The target is a tail fiber assembly protein from Enterobacterales: MEQYYYSTSKNLLFPGSLFSDYNDVGMWPDDAKPVSDEIYQEFGSTPAPAGKIMVTGDDGLPAWGDQPAPTQDELIANAESKKSSLLAAAAAAIAPLQDAVDLDIATDEETALQTAWKKYRVLLNRVDTSVAPDIEWPETPE

The starting design is a 63-residue minibinder: PLSEEEKEEKKEILEAAEELYQKLKNGGDEELAKEYEELVKEHPELAVPFEGAKAIIEKLKKQ

Modelled complex:
Amino acid sequence: MEQYYYSTSKNLLFPGSLFSDYNDVGMWPDDAKPVSDEIYQEFGSTPAPAGKIMVTGDDGLPAWGDQPAPTQDELIANAESKKSSLLAAAAAAIAPLQDAVDLDIATDEETALQTAWKKYRVLLNRVDTSVAPDIEWPETPE
Amino acid sequence: PLSEEEKEEKKEILEAAEELYQKLKNGGDEELAKEYEELVKEHPELAVPFEGAKAIIEKLKKQ
Repeated sequence: MEQYYYSTSKNLLFPGSLFSDYNDVGMWPDDAKPVSDEIYQEFGSTPAPAGKIMVTGDDGLPAWGDQPAPTQDELIANAESKKSSLLAAAAAAIAPLQDAVDLDIATDEETALQTAWKKYRVLLNRVDTSVAPDIEWPETPE
Repeated sequence: PLSEEEKEEKKEILEAAEELYQKLKNGGDEELAKEYEELVKEHPELAVPFEGAKAIIEKLKKQ
């Protein structure tokens, strides 16, 4: 067993010590090829340089390629995740303010802040993520 | 020998570790590093042996 391997199908580098664990579950890649310690050090244990990702080079070994631009579907998914996260934050901010209002102990500042968060949440719900990345996000209160 | 349930669990753990390793390698941040460290903490007996991921995390922390 060699010390390190590269699989083009997974685009991953593996220490040979993983073989038993992977083989036990049928995950060891059929195309694993031994690679030098220097290749493992550069591509297996070093993060990609800025703007780069690891790809399979023309020689069947790892190489640095340019990071691909996101697809439209990825941009929409990212925008939907952001919208969902912001809606959750708005709900969390509103809940204690609503409690204070319900108990008739809210300060003027608490009432004003709740109004700002509710207005923000109305605008946020109206955001159309299908036009990502050309989205105008409402400003968070404060 | 592992049961079918144990094999499936081990496979899921290894797949999760692979996915995190890919993400760490190609633009990792502190949140991804925490996810990887939590996975290893939860499954130390499976010897999730991505020594490269640990080295990447250490290099990312040094910035």

The binder's first helix runs from an acidic spot on the target (D21, D24), across a largely nonpolar patch (V25, M27, Y22, L12), to exposed backbone around F43 and G44. Midway along, binder E18 meets target K10 and Y22. The binder's fourth helix lies against target Y4, Y40 and the S45–P47 loop. All structures and changes in binding here are computed predictions, not measurements.

The predicted outcome of K7->M with I56->V is no real change in binding. Methionine rests against target V25 as the lysine did, and valine still reaches target S45, T46 and P47 despite being a carbon smaller than isoleucine. Binder E51 loses its hydrogen bond to target Y4 with no evident net cost. The starting design remains the parent sequence.

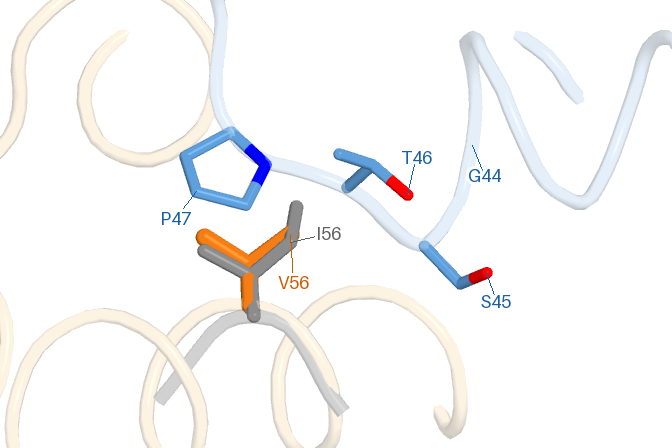
I56->V beside target G44, S45, T46 and P47, with the old side chain gray, the new one orange and target residues blue. Here and below, any dashes link polar atoms that lie close in one sampled model; the discussion ignores those that don't recur across predictions.

With G52->Q and I56->S, the binder is expected to bind less tightly. In the fourth helix, the backbone hydrogen bond from G52 to target Y40 gives way to glutamine contacts with target L13 and G44, while serine lets go of the target's S45–P47 loop. The binder shifts, breaking the hydrogen bonds from E18 to target Y22 and from Y21 to target G44. Added bulk at 52 may be displacing it, and neither mutation is kept.

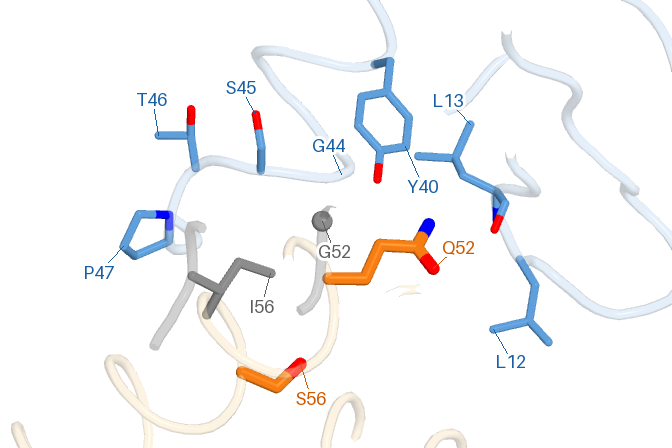
G52->Q and I56->S with target L13, Y40 and G44 through P47.

L14->F with E51->D renders the binder neither more nor less potent in predicted binding. The larger ring in the first helix keeps target Y22 and M27 and also reaches D21 and V25. The shorter aspartate, however, gives up the hydrogen bond to target Y4, and binder K10 loses its salt bridge to target D24. Gains and losses may cancel, and the parent sequence stands.

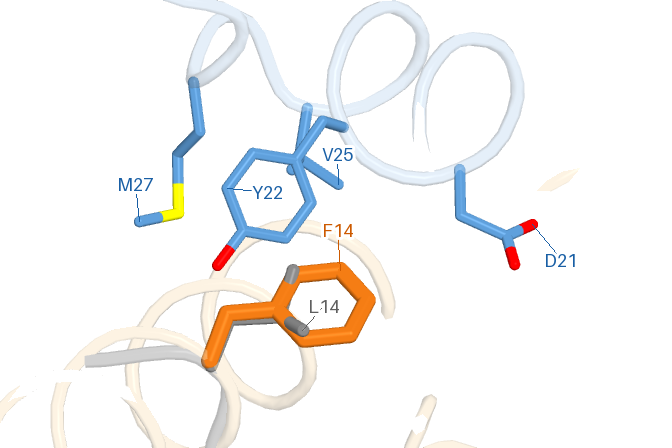
L14->F among target D21, Y22, V25 and M27.

For E18->F, Y21->F and L60->K together, the computed outcome is a large loss of binding. This mutant cannot be placed reliably on the target, so only the old contacts offer clues. Phenylalanine cannot supply E18's salt bridge to target K10 or its hydrogen bond to target Y22, and it lacks the hydroxyl Y21 offers to the target's G44 backbone. Those seem likelier causes than L60, which only grazes target P47 in the parent sequence.

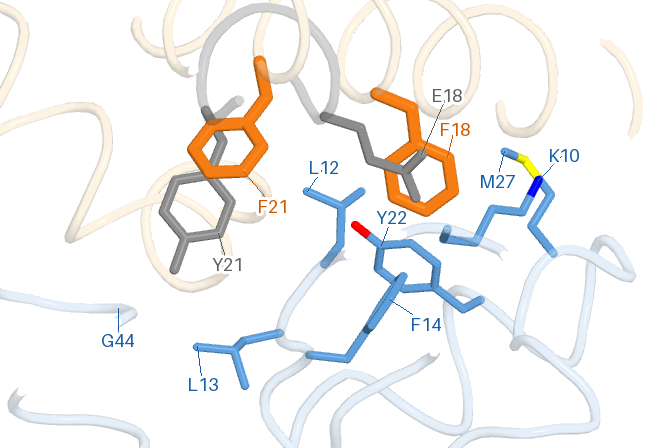
E18->F and Y21->F near target K10, L12, Y22 and G44.

With P1->S and K59->F, the binder is expected to bind more tightly. Position 1 makes no lasting target contact either way. At 59, in the fourth helix, lysine's hydrogen bonds to target S45 and T46 are exchanged for a ring lying against target P47. Aromatic rings pair well with proline, making this the plausible source of the gain, though it is not tested alone. Both mutations enter the parent sequence.

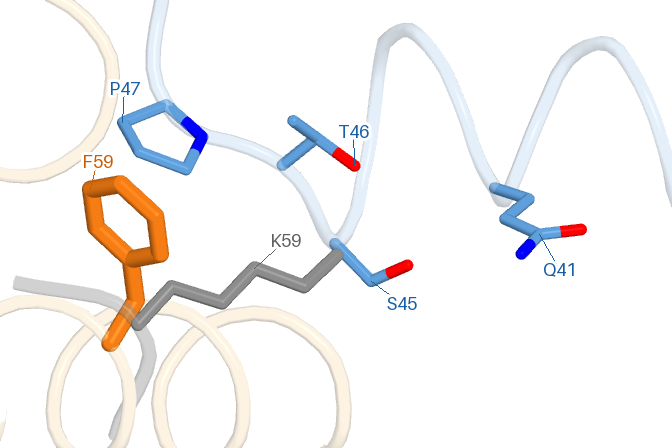
K59->F beside target Q41, S45, T46 and P47.

E18->I with N26->I is predicted to render the binder far less potent at binding the target. No trustworthy bound arrangement emerges, so the fate of position 26's contact with target I53 is unknown. Isoleucine at 18 again takes away the charged, hydrogen-bonding partner of target K10 and Y22, which points toward that glutamate being important. The mutant is dropped.

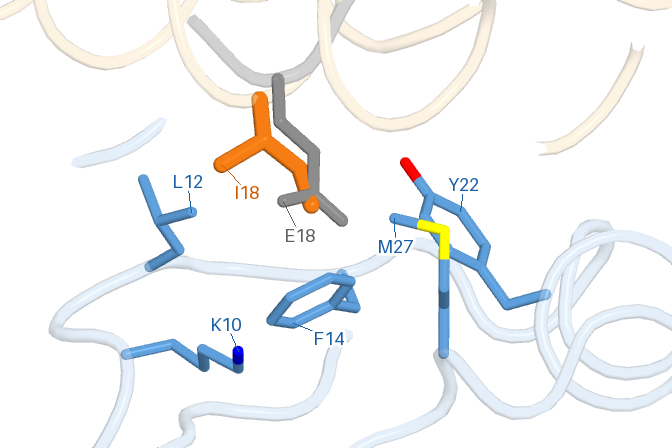
E18->I with target K10, L12, F14, Y22 and M27.

The modelled outcome of L14->I with N26->Y is a loss of binding. Locally, little looks amiss: isoleucine keeps target Y22 and M27, while tyrosine keeps target I53, adds A48 and hydrogen-bonds to the M54 backbone. The cost may lie along the helix between them, where E15 leaves target M27, E18 loses its close packing with target K10, and Q22 loses its hydrogen bond to that lysine's backbone. The parent sequence is unchanged.

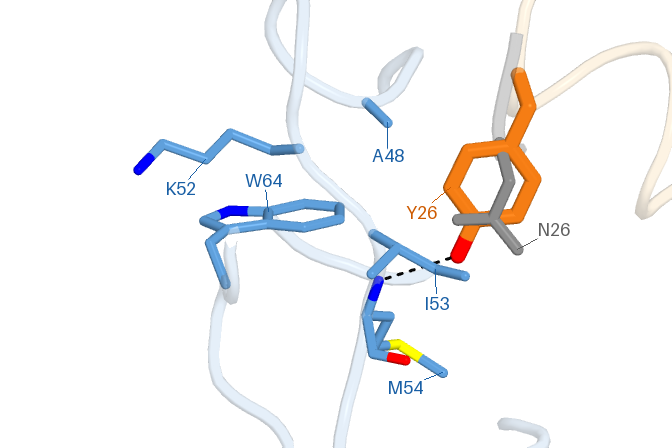
N26->Y near target A48, K52, I53, M54 and W64.

With E18->V and E51->F, the binder is expected to bind much less tightly, and its position on the target becomes uncertain. Valine cannot make glutamate's polar links to target K10 and Y22, nor can phenylalanine replace E51's hydrogen bond to target Y4. Aromatic and branched nonpolar residues at 18 have now fared alike, although always alongside other mutations.

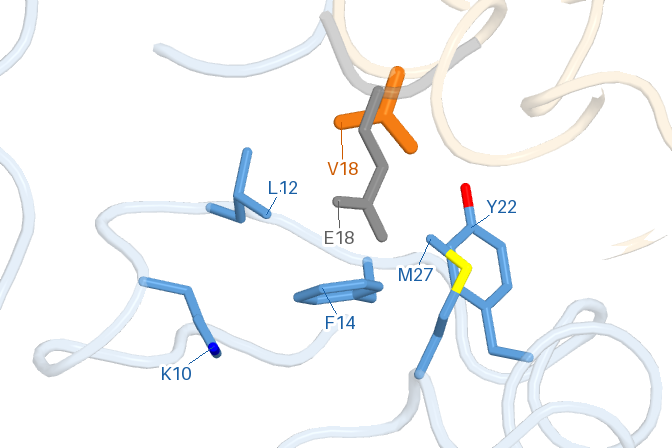
E18->V with target K10, L12, F14, Y22 and M27.

Q22->P with F50->Y renders the binder less potent in predicted binding. Proline still touches target L12 but forfeits glutamine's hydrogen bonds to the backbone of target K10 and N11, and it may strain the first helix. In the binder's loop, F50 sits against target L12, F14 and L18, whereas tyrosine finds no stable contact, perhaps because its hydroxyl suits that greasy patch poorly. Neither is carried forward.

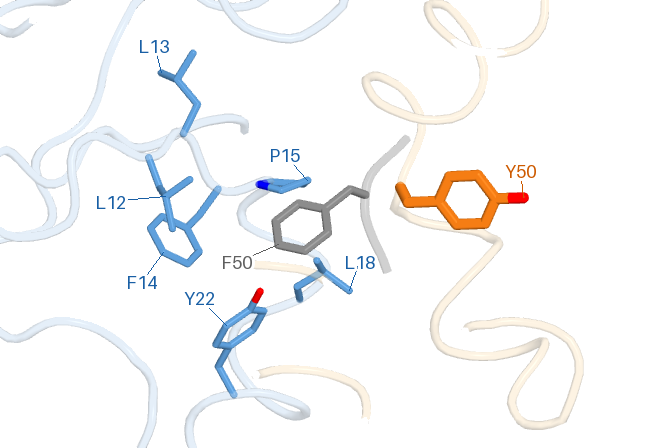
F50->Y near target L12, F14, P15, L18 and Y22.

The predicted outcome of A47->L with P49->N, both in the third helix, is a gain in binding. Where proline only skims target P15 and L18, asparagine settles against target S17 and L18 and hydrogen-bonds to the S17 backbone. Binder L46 also reaches target D21, though F50 and E51 give up some packing. L47 has no steady target contact but could help indirectly. This mutant becomes the parent sequence.

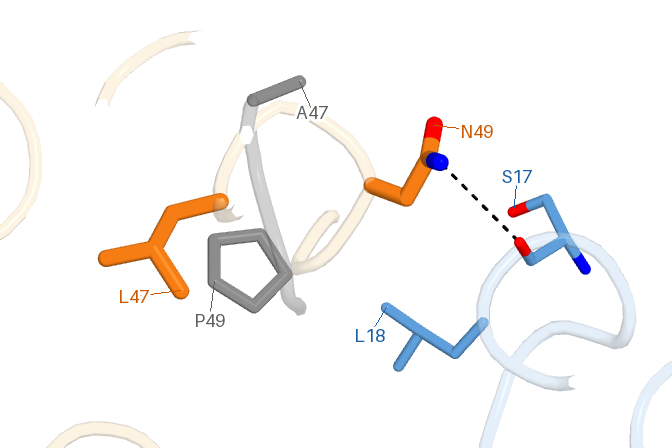
P49->N and A47->L with target S17 and L18.

With E15->F and G52->R, the binder is expected to bind far less tightly. Phenylalanine hardly reaches target M27, which the glutamate lay against. Arginine hydrogen-bonds to the target's L13 backbone, but position 52's bond to target Y40 is gone, and binder E18, Q22 and K25 all lose contacts. As with glutamine, a long side chain at 52 may simply not fit.

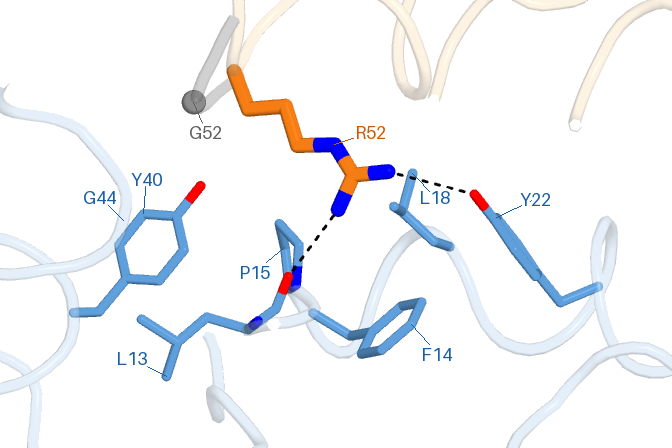
G52->R among target L13, F14, P15, Y40 and G44.

K10->F with I56->R is computed to make the binder much less potent at binding the target. Phenylalanine touches target D21, Y22 and V25 but cannot form lysine's salt bridges to target D21 and D24. The binder adopts a different pose, with R56 away from the target's S45–P47 loop and engaging its Q67, P68, A69 and E74 instead. These new contacts apparently do not make up for the original fit.

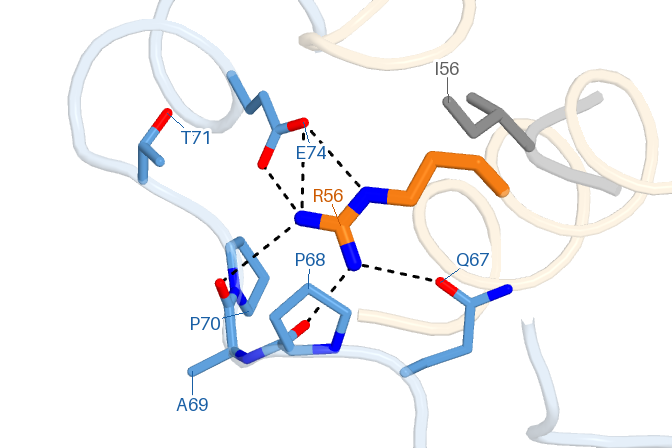
I56->R with target Q67 through T71 and E74, the old binder laid onto the new pose.

For L2->R with N26->W, the predicted outcome is a large loss of binding. Position 2 gives up only a glancing contact with target D24, and tryptophan extends position 26's reach from target I53 to A48 and M54. Meanwhile, binder E18 loses packing against target K10, and Q22 its hydrogen bond to the same residue. The bulky ring may disturb the helix's seating, but the contacts do not fully explain so large a drop.

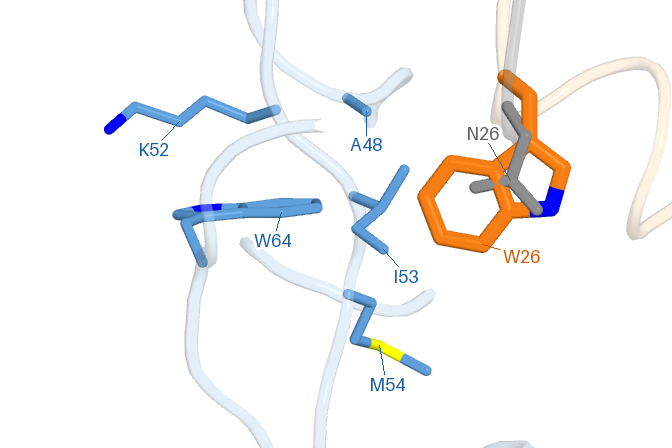
N26->W near target A48, K52, I53, M54 and W64.

With L14->I and Y21->T, the binder is expected to bind much less tightly. Isoleucine preserves the contacts with target Y22 and M27, so suspicion falls on position 21. Threonine appears too short to replace tyrosine's hydrogen bond to the target's G44 backbone, and it only brushes target L12. Binder N49 and E51 lose some packing too. The parent sequence stays.

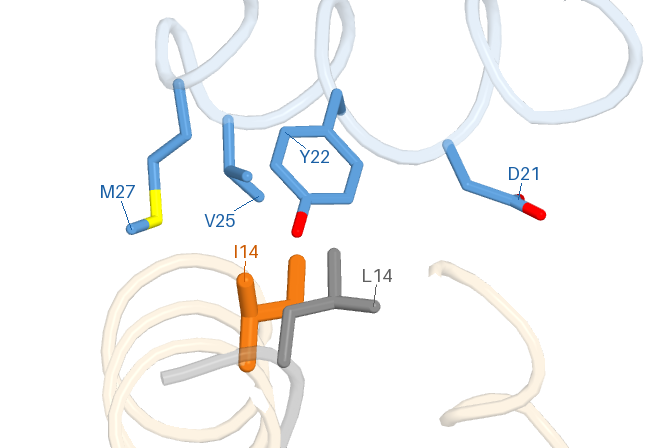
L14->I beside target D21, Y22, V25 and M27.

L14->I, N26->Y and A33->I together render the binder more potent in predicted binding. I14 holds target Y22 and M27, and Y26 again adds target A48 and the M54 backbone hydrogen bond, while binder E18, Y21 and Q22 shed some contacts. Those same two mutations fared worse earlier; the differences now are I33 and the inherited L47 and N49. I33, in the second helix, does not reliably touch the target and might support the binder's fold, but the contacts do not explain the reversal. All three mutations enter the parent sequence.

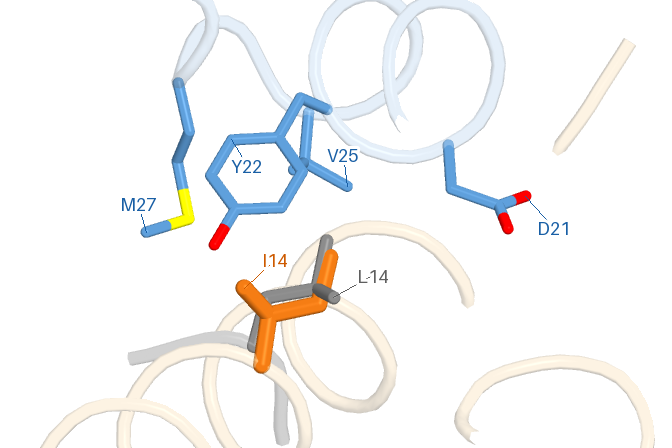
L14->I with target D21, Y22, V25 and M27.

The computed outcome of L2->G, Y21->V and A55->V is a large loss of binding. Valine at 21 cannot make tyrosine's hydrogen bond to the target's G44 backbone and scarcely reaches target L12. Glycine at 2 gives up only a faint contact with target D24, while valine at 55, in the fourth helix, keeps target S45 and adds T46. The binder shifts on the target: its K7, Q22 and L46 pick up contacts, but its K10 loses packing against target D21 and the salt bridge to target D24, and its E18 loses the hydrogen bond to target Y22. As with threonine, a short side chain at 21 is a likely cause, though the extra bulk at 55 could contribute. None of the three is kept.

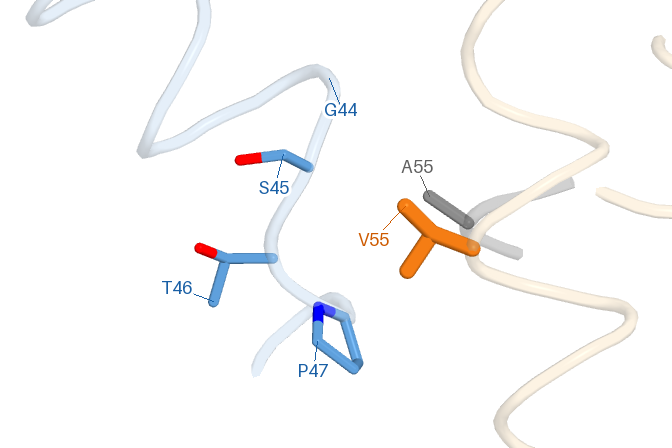
A55->V with target G44, S45, T46 and P47, the old binder laid onto the new pose.

The best design overall is the parent sequence carrying P1->S, L14->I, N26->Y, A33->I, A47->L, P49->N and K59->F. It has a confidently modelled interface and is predicted to bind far better than the start.

Its sequence is: SLSEEEKEEKKEIIEAAEELYQKLKYGGDEELIKEYEELVKEHPELLVNFEGAKAIIEFLKKQ

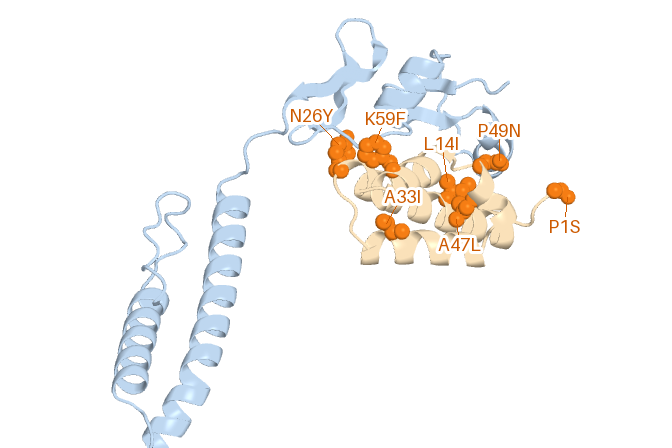
The whole final complex, with the target pale blue, the binder pale orange and side chains that differ from the start as orange spheres.

Against this target, the predictions favor a first helix that mixes polar anchors with nonpolar packing. That means lysine at 10 for target D21 and D24, a hydrophobic residue at 14 for target Y22 and M27, glutamate at 18 for target K10 and Y22, and Y21 and K25 for the target backbone at F43, G44 and A48. Tyrosine at 26 can reach target A48, I53 and M54, but its value appears to depend on the rest of the binder.

Further along, they favor asparagine at 49 against target S17 and L18, phenylalanine at 50 near target L18, and glycine at 52 beside target Y40. The target's S45–P47 loop seems best met by isoleucine or valine at 56 and phenylalanine at 59. They disfavor mutants with a nonpolar residue at 18, a small one at 21, proline at 22, tryptophan at 26, a long side chain at 52 or a polar one at 56, though each of these is inferred from mutations made in combination.